# A nanobody on the surface of CutA

The binder covers a mixed surface on the bacterial divalent-cation tolerance protein CutA: parts of two helices, a stretch of β-sheet and nearby loops, where aromatic rings lie among polar and charged side chains. It is a nanobody of 122 residues, numbered sequentially along the chain. All structures and binding effects described here come from prediction, not measurement.

Target sequence: MAQPLTLCLTTEASEAQAEALAQALVERGLAACVALTPMRSLYRWRGTLERSQEVQLLIKTSPSRLAELEAAVRQLHSYDTPEWIHWPAEASAAYGAWVAEGCS

Starting binder: QVQLVESGGGVVQAGGSLRLSCAASGSIEDITRLAWYRQAPGNVRRLVAAIKVRTNAKNYEDSVRGRFTISRDNAENTVSLQMNSLKPEDTAIYYCNVLRAKFPFRPGDASWGQGTQVTVSS

A model of the two together, with the target as the first chain:
């Protein structure tokens, strides 16, 4: 039986900042799991192609905690306007129950 | 490049106070956030306190709220951490961190100090 969860994406400037953010979110019960992935970003700024190294955070949370999670990320995130992309997803019954329990 | 010079660490008895200072120099335009992190032995770095430049918003780790105060001096590009009522669990290497971003949506460029040891004996 499918279980709803919410997935969120954000990016931090370094591994230390990403780990600190992820740990804070899990400790507060705002995420059951945060996956951290080193990445390179390419983007255009004033006609110039820019490159940076970042760490992506994939956050697994319950739909009921999304608003509180977003507020915490806005407070804790190192960027002024962080990447914040989220969408609903369905999980297996066992995994979704685990996520819901971690966010209670 | 941003150069960060930390000072103020040392050994102190429980209940005592220390003031950490970090001066930023070099390419200091576009600094958007100044912060202190700490790392205890066997652990990852954890955020202690931060100031976002645009909003002057301050954030503290729960365990230090009410005991530590982060402040900055705009003219000197210096961030300080006043640490009061120190406990043995505050023992760690404290790192200064600066984030630069020219545009609020652009990925930031993080610089780190070399760290300063704080040891709180009981």
């Amino acid at each position: 039986m499918a279980q709803p969860l919410t997935l969120c994406l954000t990016t931090e400037a370094s591994e230390a900042q990403a780990e600190a953010l992820a740990q804070a979110l899990v400790e507060r019960g705002l995420a059951a799991c945060v996956a951290l992935t080193p990445m390179r970003s390419l983007y255009r700024w004033r006609g110039t192609l820019e490159r940076s190294q970042e760490v992506q955070l994939l956050i697994k949370t319950s739909p009921s905690r999304l608003a509180e999670l977003e507020a915490a990320v806005r407070q804790l995130h190192s960027y002024d306007t962080p990447e914040w992309i989220h969408w609903p997803a369905e999980a297996s019954a066992a995994y979704g129950a685990w996520v819901a329990e971690g966010c209670s | 490049q941003v150069q960060l010079v930390e000072s103020g660490g040392g050994v102190v008895q429980a209940g005592g106070s220390l003031r950490l200072s970090c001066a930023a120099s070099g390419s200091i335009e576009d600094i958007t956030r100044l912060a202190w992190y700490r790392q205890a032995p066997g652990n990852v770095r954890r955020l202690v306190a931060a100031i976002k430049v645009r909003t002057n918003a301050k954030n503290y780790e729960d365990s230090v709220r009410g005991r530590f105060t982060i402040s900055r001096d705009n003219a000197e590009n210096t961030v300080s951490l006043q640490m009061n009522s120190l406990k043995p669990e505050d023992t760690a290497i404290y790192y200064c961190n600066v984030l630069r971003a020219k545009f609020p949506f652009r990925p930031g460029d993080a610089s780190w100090g070399q760290g300063t040891q704080v040891t709180v004996s009981s």

Each variant adds one mutation to the best design so far and is compared with that design.

## Threonine 32 to serine

The binder's Thr32, in CDR1, only grazes the target's Asp80. With serine in place, the design is predicted to bind better, and the mutation is kept. Ser32 is just as marginal a contact. Elsewhere, binder Val44 meets target Glu19, while binder Lys52 loses its hydrogen bond to the backbone of target Arg74. These shifts do not clearly explain the gain.

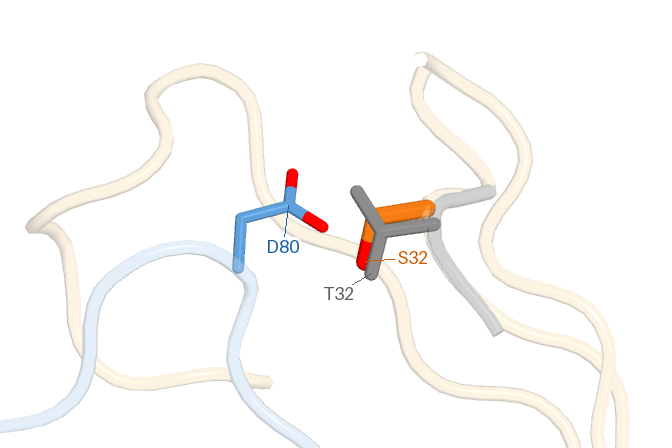
Threonine 32 to serine beside Asp80, with the old side chain gray, the new one orange and target residues blue. Throughout, dashed lines are the polar contacts of just the one model drawn; only those that persist from model to model count as bonds in the text.

## Leucine 99 to asparagine

Leu99, in the binder's CDR3, rests against target Ser78 and Tyr79. Asparagine is predicted to strengthen binding and is carried forward. It hydrogen bonds to target Gln17 and to both the side chain and backbone of Ser78. The site probably suits an amide because it satisfies polar groups that leucine can only cover.

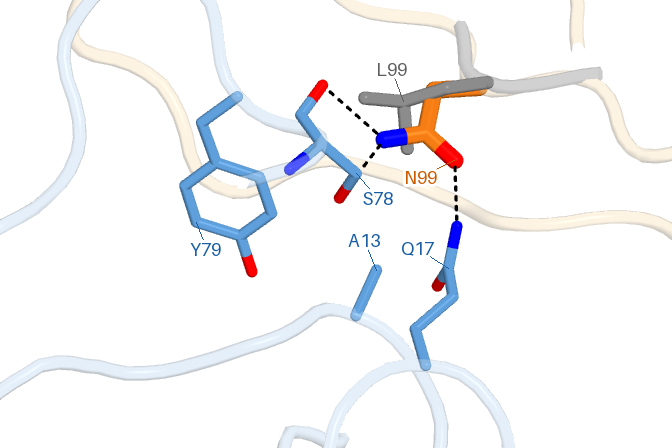
Leucine 99 to asparagine, with target Ala13, Gln17, Ser78 and Tyr79.

## Arginine 33 to glutamate

The binder's Arg33, in CDR1, lies against target Ser78. The expectation is that glutamate weakens binding greatly. The binder can no longer be placed on the target with confidence, so the new contacts are unknown. Losing arginine's reach or positive charge near an acidic surface may be responsible.

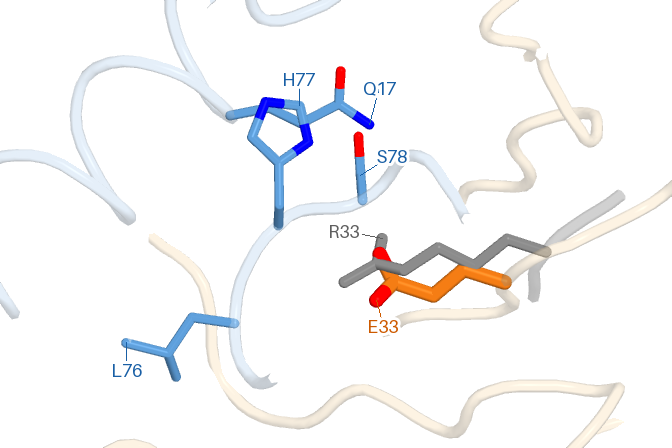
Arginine 33 to glutamate, with target Gln17, Leu76, His77 and Ser78.

## Asparagine 99 to glycine

Binder Asn99 links target Gln17 and Ser78 through hydrogen bonds. With glycine there, predicted binding is far worse. Gly99 scarcely reaches Ser78, binder Val44 leaves target Glu19 and Gln23, and binder Arg54 loses its salt bridge to target Asp80. Removing the amide seems to loosen the interface well beyond this site.

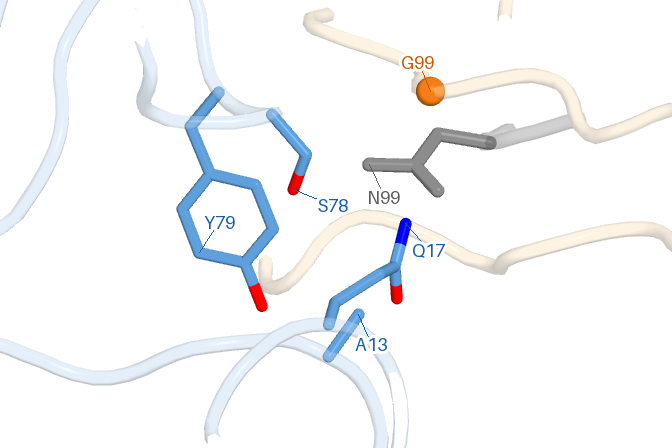
Asparagine 99 to glycine, with target Ala13, Gln17, Ser78 and Tyr79.

## Asparagine 99 to glutamine

Glutamine extends the amide that bonds to target Gln17 and Ser78 by one methylene. This is predicted to weaken binding sharply. Gln99 keeps the bond to Gln17 but merely leans on Ser78 and Tyr79. Despite some new contacts elsewhere, binder Lys52 and Pro104 lose hydrogen bonds to the target backbone at His77, Tyr79 and Thr81. The longer side chain probably pushes the binder out of register with this loop.

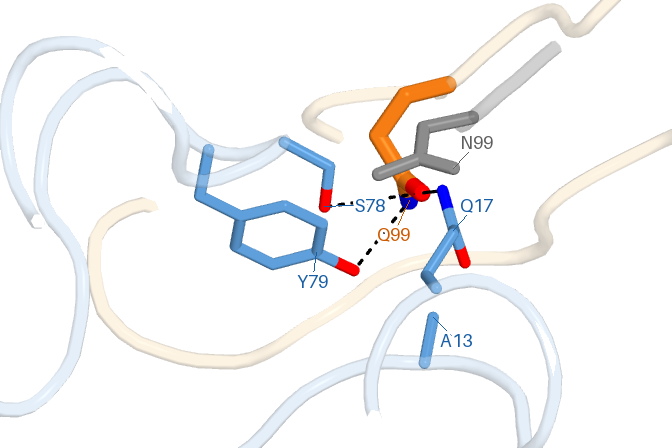
Asparagine 99 to glutamine, with target Ala13, Gln17, Ser78 and Tyr79.

## Alanine 110 to threonine

Ala110, in the binder's CDR3, brushes target Ala13, Ser14 and Gln17. Threonine is expected to leave binding about the same, and alanine stays. Thr110 contacts Ala13 and hydrogen bonds to Gln17. The new bond may do little more than replace one with water.

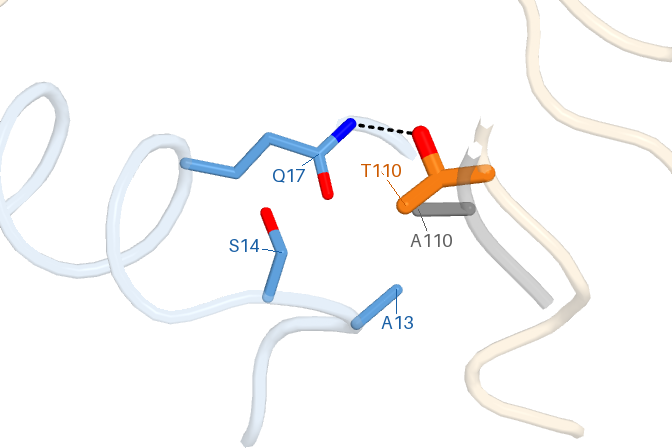
Alanine 110 to threonine, with target Ala13, Ser14 and Gln17.

## Proline 104 to isoleucine

The binder's Pro104, in CDR3, makes a backbone-to-backbone hydrogen bond with target Thr81. With isoleucine in place, modelled binding is essentially unchanged, and proline is retained. Ile104 makes the same bond, which suggests that the main chain does the work here.

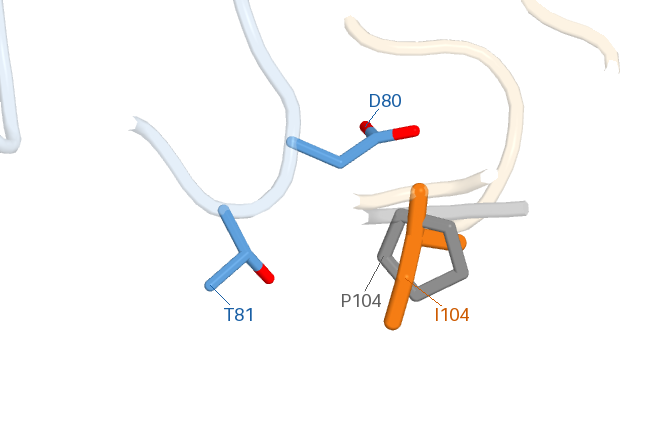
Proline 104 to isoleucine, with target Asp80 and Thr81.

## Proline 107 to tyrosine

Pro107, in the binder's CDR3, nestles against target Tyr43, Glu54 and Tyr79. Tyrosine is predicted to weaken binding. Of those partners it keeps only Tyr79, and binder Leu47 parts from target Leu76. A large aromatic ring probably fits poorly where proline's compact ring sits.

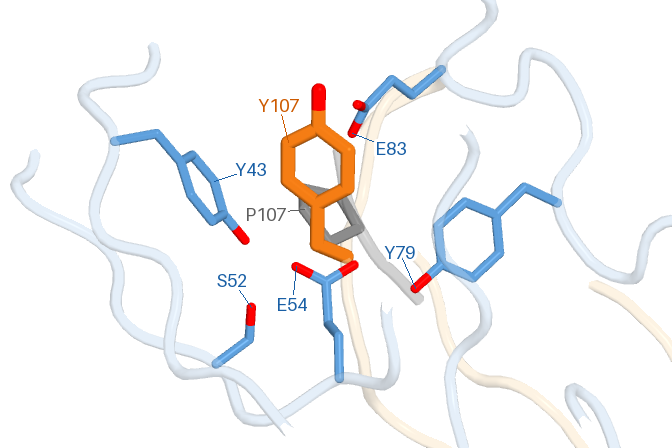
Proline 107 to tyrosine, with target Tyr43, Ser52, Glu54, Tyr79 and Glu83.

## Arginine 33 to proline

Binder Arg33 again starts in contact with target Ser78. The expectation for proline is much weaker binding. Pro33 still touches Ser78, and hydrogen bonds appear from binder Ser32 to target Asp80 and from the binder's Lys102 backbone to target Trp45. However, binder Asn99 loses its bond to the Ser78 backbone. Arginine evidently supplies more than simple contact, perhaps through length or charge, and proline may also distort CDR1.

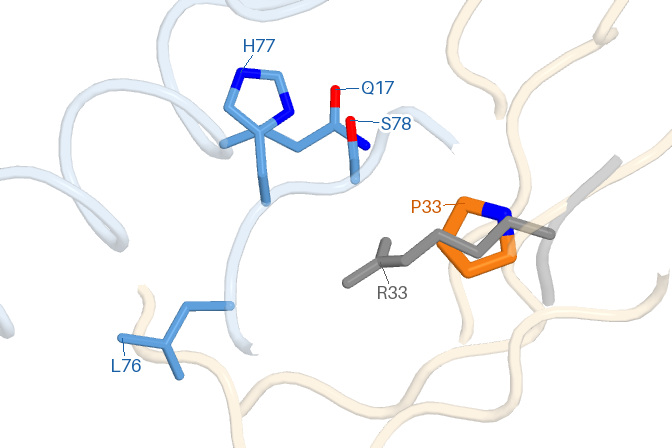
Arginine 33 to proline, with target Gln17, Leu76, His77 and Ser78.

## Asparagine 59 to tyrosine

Asn59, in the binder's CDR2, lies against target Gln75 and hydrogen bonds to its backbone. With tyrosine in place, the design is predicted to bind better and becomes the best design so far. Tyr59 gives up that bond but covers both Gln75 and Leu76 and hydrogen bonds to target Arg28. The ring likely buries more helix surface while its hydroxyl reaches a more distant partner.

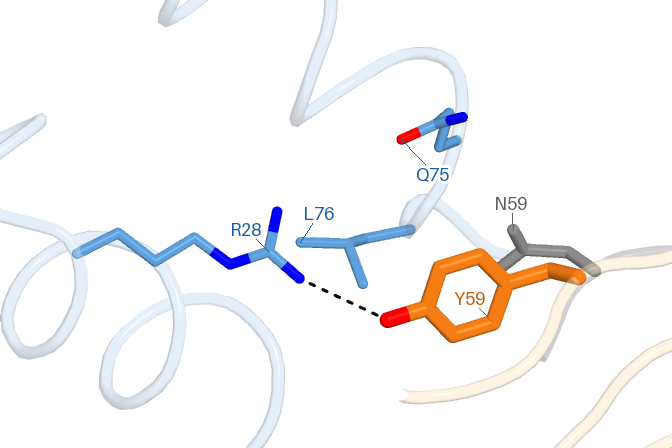
Asparagine 59 to tyrosine, with target Arg28, Gln75 and Leu76.

## Alanine 110 to asparagine

Binder Ala110 now sits against target Ala13. Asparagine is predicted to make little difference and is not adopted. It keeps that contact, while binder Arg106 trades its bonds to target Tyr43 and Glu50 for a salt bridge to Glu54 and contact with Tyr79. Binder Pro107 shifts from Tyr43 toward Ala13. These exchanges appear to cancel out.

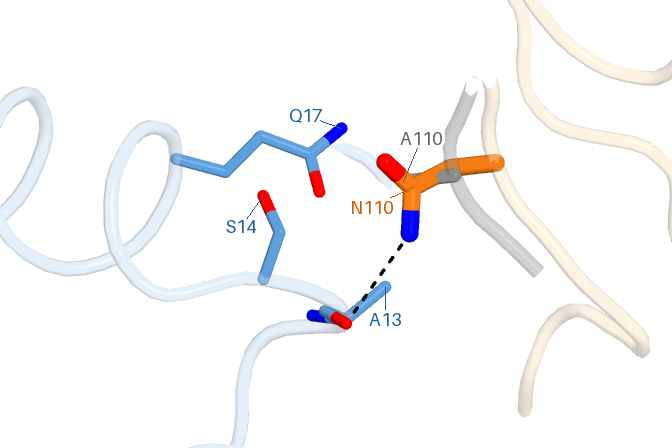
Alanine 110 to asparagine, with target Ala13, Ser14 and Gln17.

## Proline 107 to phenylalanine

In the best design so far, binder Pro107 fits against target Tyr43, Ser52 and Glu54. Phenylalanine is expected to weaken binding. It leaves these partners and only skims Tyr79. Binder Lys52 loses its bonds to the target backbone at His77 and Tyr79, and binder Arg106 swaps target Glu50 for Glu54. Since this ring has no hydroxyl, bulk or the loss of proline's rigidity is the likelier problem for both aromatics.

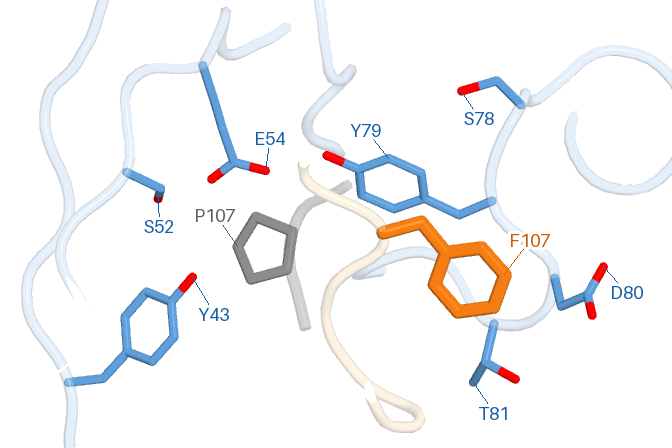
Proline 107 to phenylalanine, with target Tyr43, Ser52, Glu54 and Tyr79.

## Tyrosine 59 to glycine

Binder Tyr59 covers target Gln75 and Leu76 and bonds to Arg28. With glycine there, computed binding is far worse. Gly59 makes no lasting contact with the target, and binder Ala110 slips off target Ala13. This supports the inference that the tyrosine side chain is an anchor.

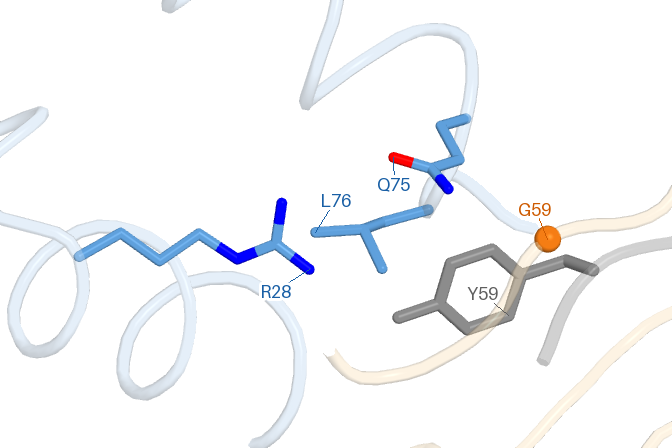
Tyrosine 59 to glycine, with target Arg28, Gln75 and Leu76.

## Phenylalanine 103 to tryptophan

Phe103, in the binder's CDR3, leans on target Trp45. Tryptophan is predicted to leave binding about level, so phenylalanine stays. Trp103 meets the same partner, while binder Ala110 loses touch with target Ala13. Either ring seems sufficient, as the larger one finds no further partner.

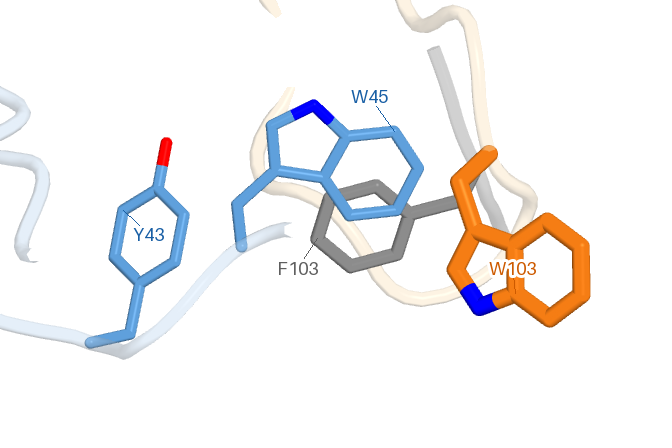
Phenylalanine 103 to tryptophan, with target Tyr43 and Trp45.

## Arginine 54 to tyrosine

The binder's Arg54, in CDR2, forms a salt bridge with target Asp80. Tyrosine is expected to bind about equally well and is not carried forward. Tyr54 hardly contacts Asp80, though binder Pro104 now settles against it, and binder Arg106 loses its bridge to target Glu50. These ion pairs may contribute little, as is common when water competes for the charges.

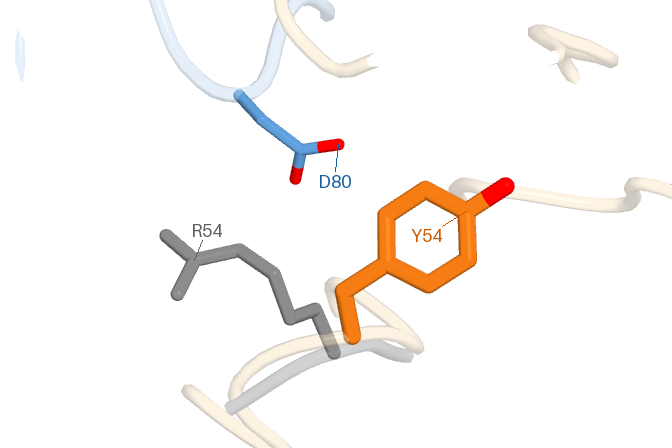
Arginine 54 to tyrosine, with target Asp80.

## Proline 107 to tyrosine, alongside Tyr59

This mutation recurs in a binder that now carries Tyr59, with Pro107 resting on target Tyr43, Ser52 and Glu54. Predicted binding is again worse. Tyr107 keeps Tyr43 and Glu54, and binder Pro104 gains contact with target Trp45. But hydrogen bonds are lost from binder Lys52, Pro104 and Arg106 to target His77, Thr81 and Tyr43, respectively. Accommodating the ring seems to displace other contacts.

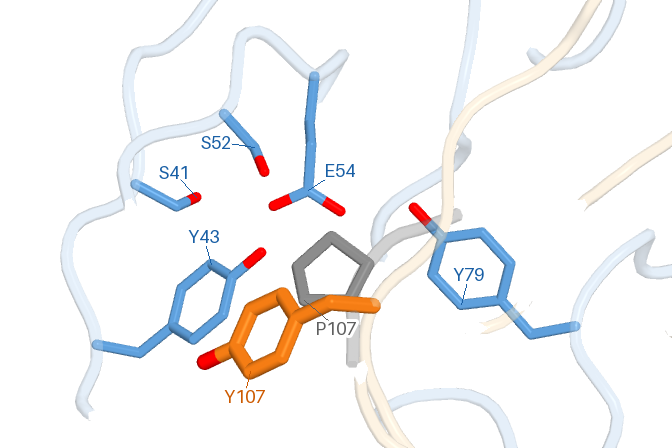
Proline 107 to tyrosine in the Tyr59 binder, with target Ser41, Tyr43, Ser52, Glu54 and Tyr79.

## The resulting design

The best design overall combines threonine 32 to serine, leucine 99 to asparagine and asparagine 59 to tyrosine. It is predicted to bind far better than the starting nanobody, with a confidently modelled interface.

Final binder: QVQLVESGGGVVQAGGSLRLSCAASGSIEDISRLAWYRQAPGNVRRLVAAIKVRTNAKYYEDSVRGRFTISRDNAENTVSLQMNSLKPEDTAIYYCNVNRAKFPFRPGDASWGQGTQVTVSS

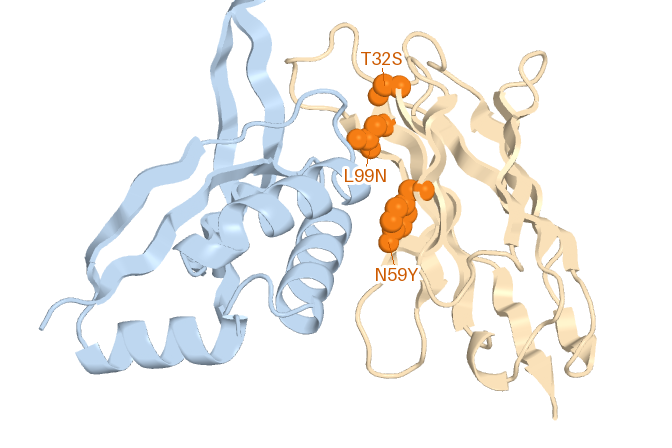
The whole final complex, with the target pale blue, the binder pale orange and the mutated side chains as orange spheres.

## What CutA asks of a binder

The predictions favor a binder that meets the target loop from His77 to Thr81 with well-placed hydrogen bonds. Binder position 99 does best with the short amide of asparagine, bridging target Gln17 and Ser78. Binder Lys52 and the main chain at 104 also hold this loop, although lysine itself is never varied. Position 59 favors tyrosine, covering target Gln75 and Leu76 and reaching Arg28. Arginine is preferred at 33, compact proline at 107 against the target's sheet, and serine over threonine at 32, for unclear reasons.

There is more predicted latitude elsewhere in the binder: either aromatic tested at 103 against target Trp45, isoleucine at 104, threonine or asparagine at 110, and tyrosine at 54. The predictions argue against glycine at 59 or 99, glutamine at 99, glutamate or proline at 33, and bulky aromatics at 107.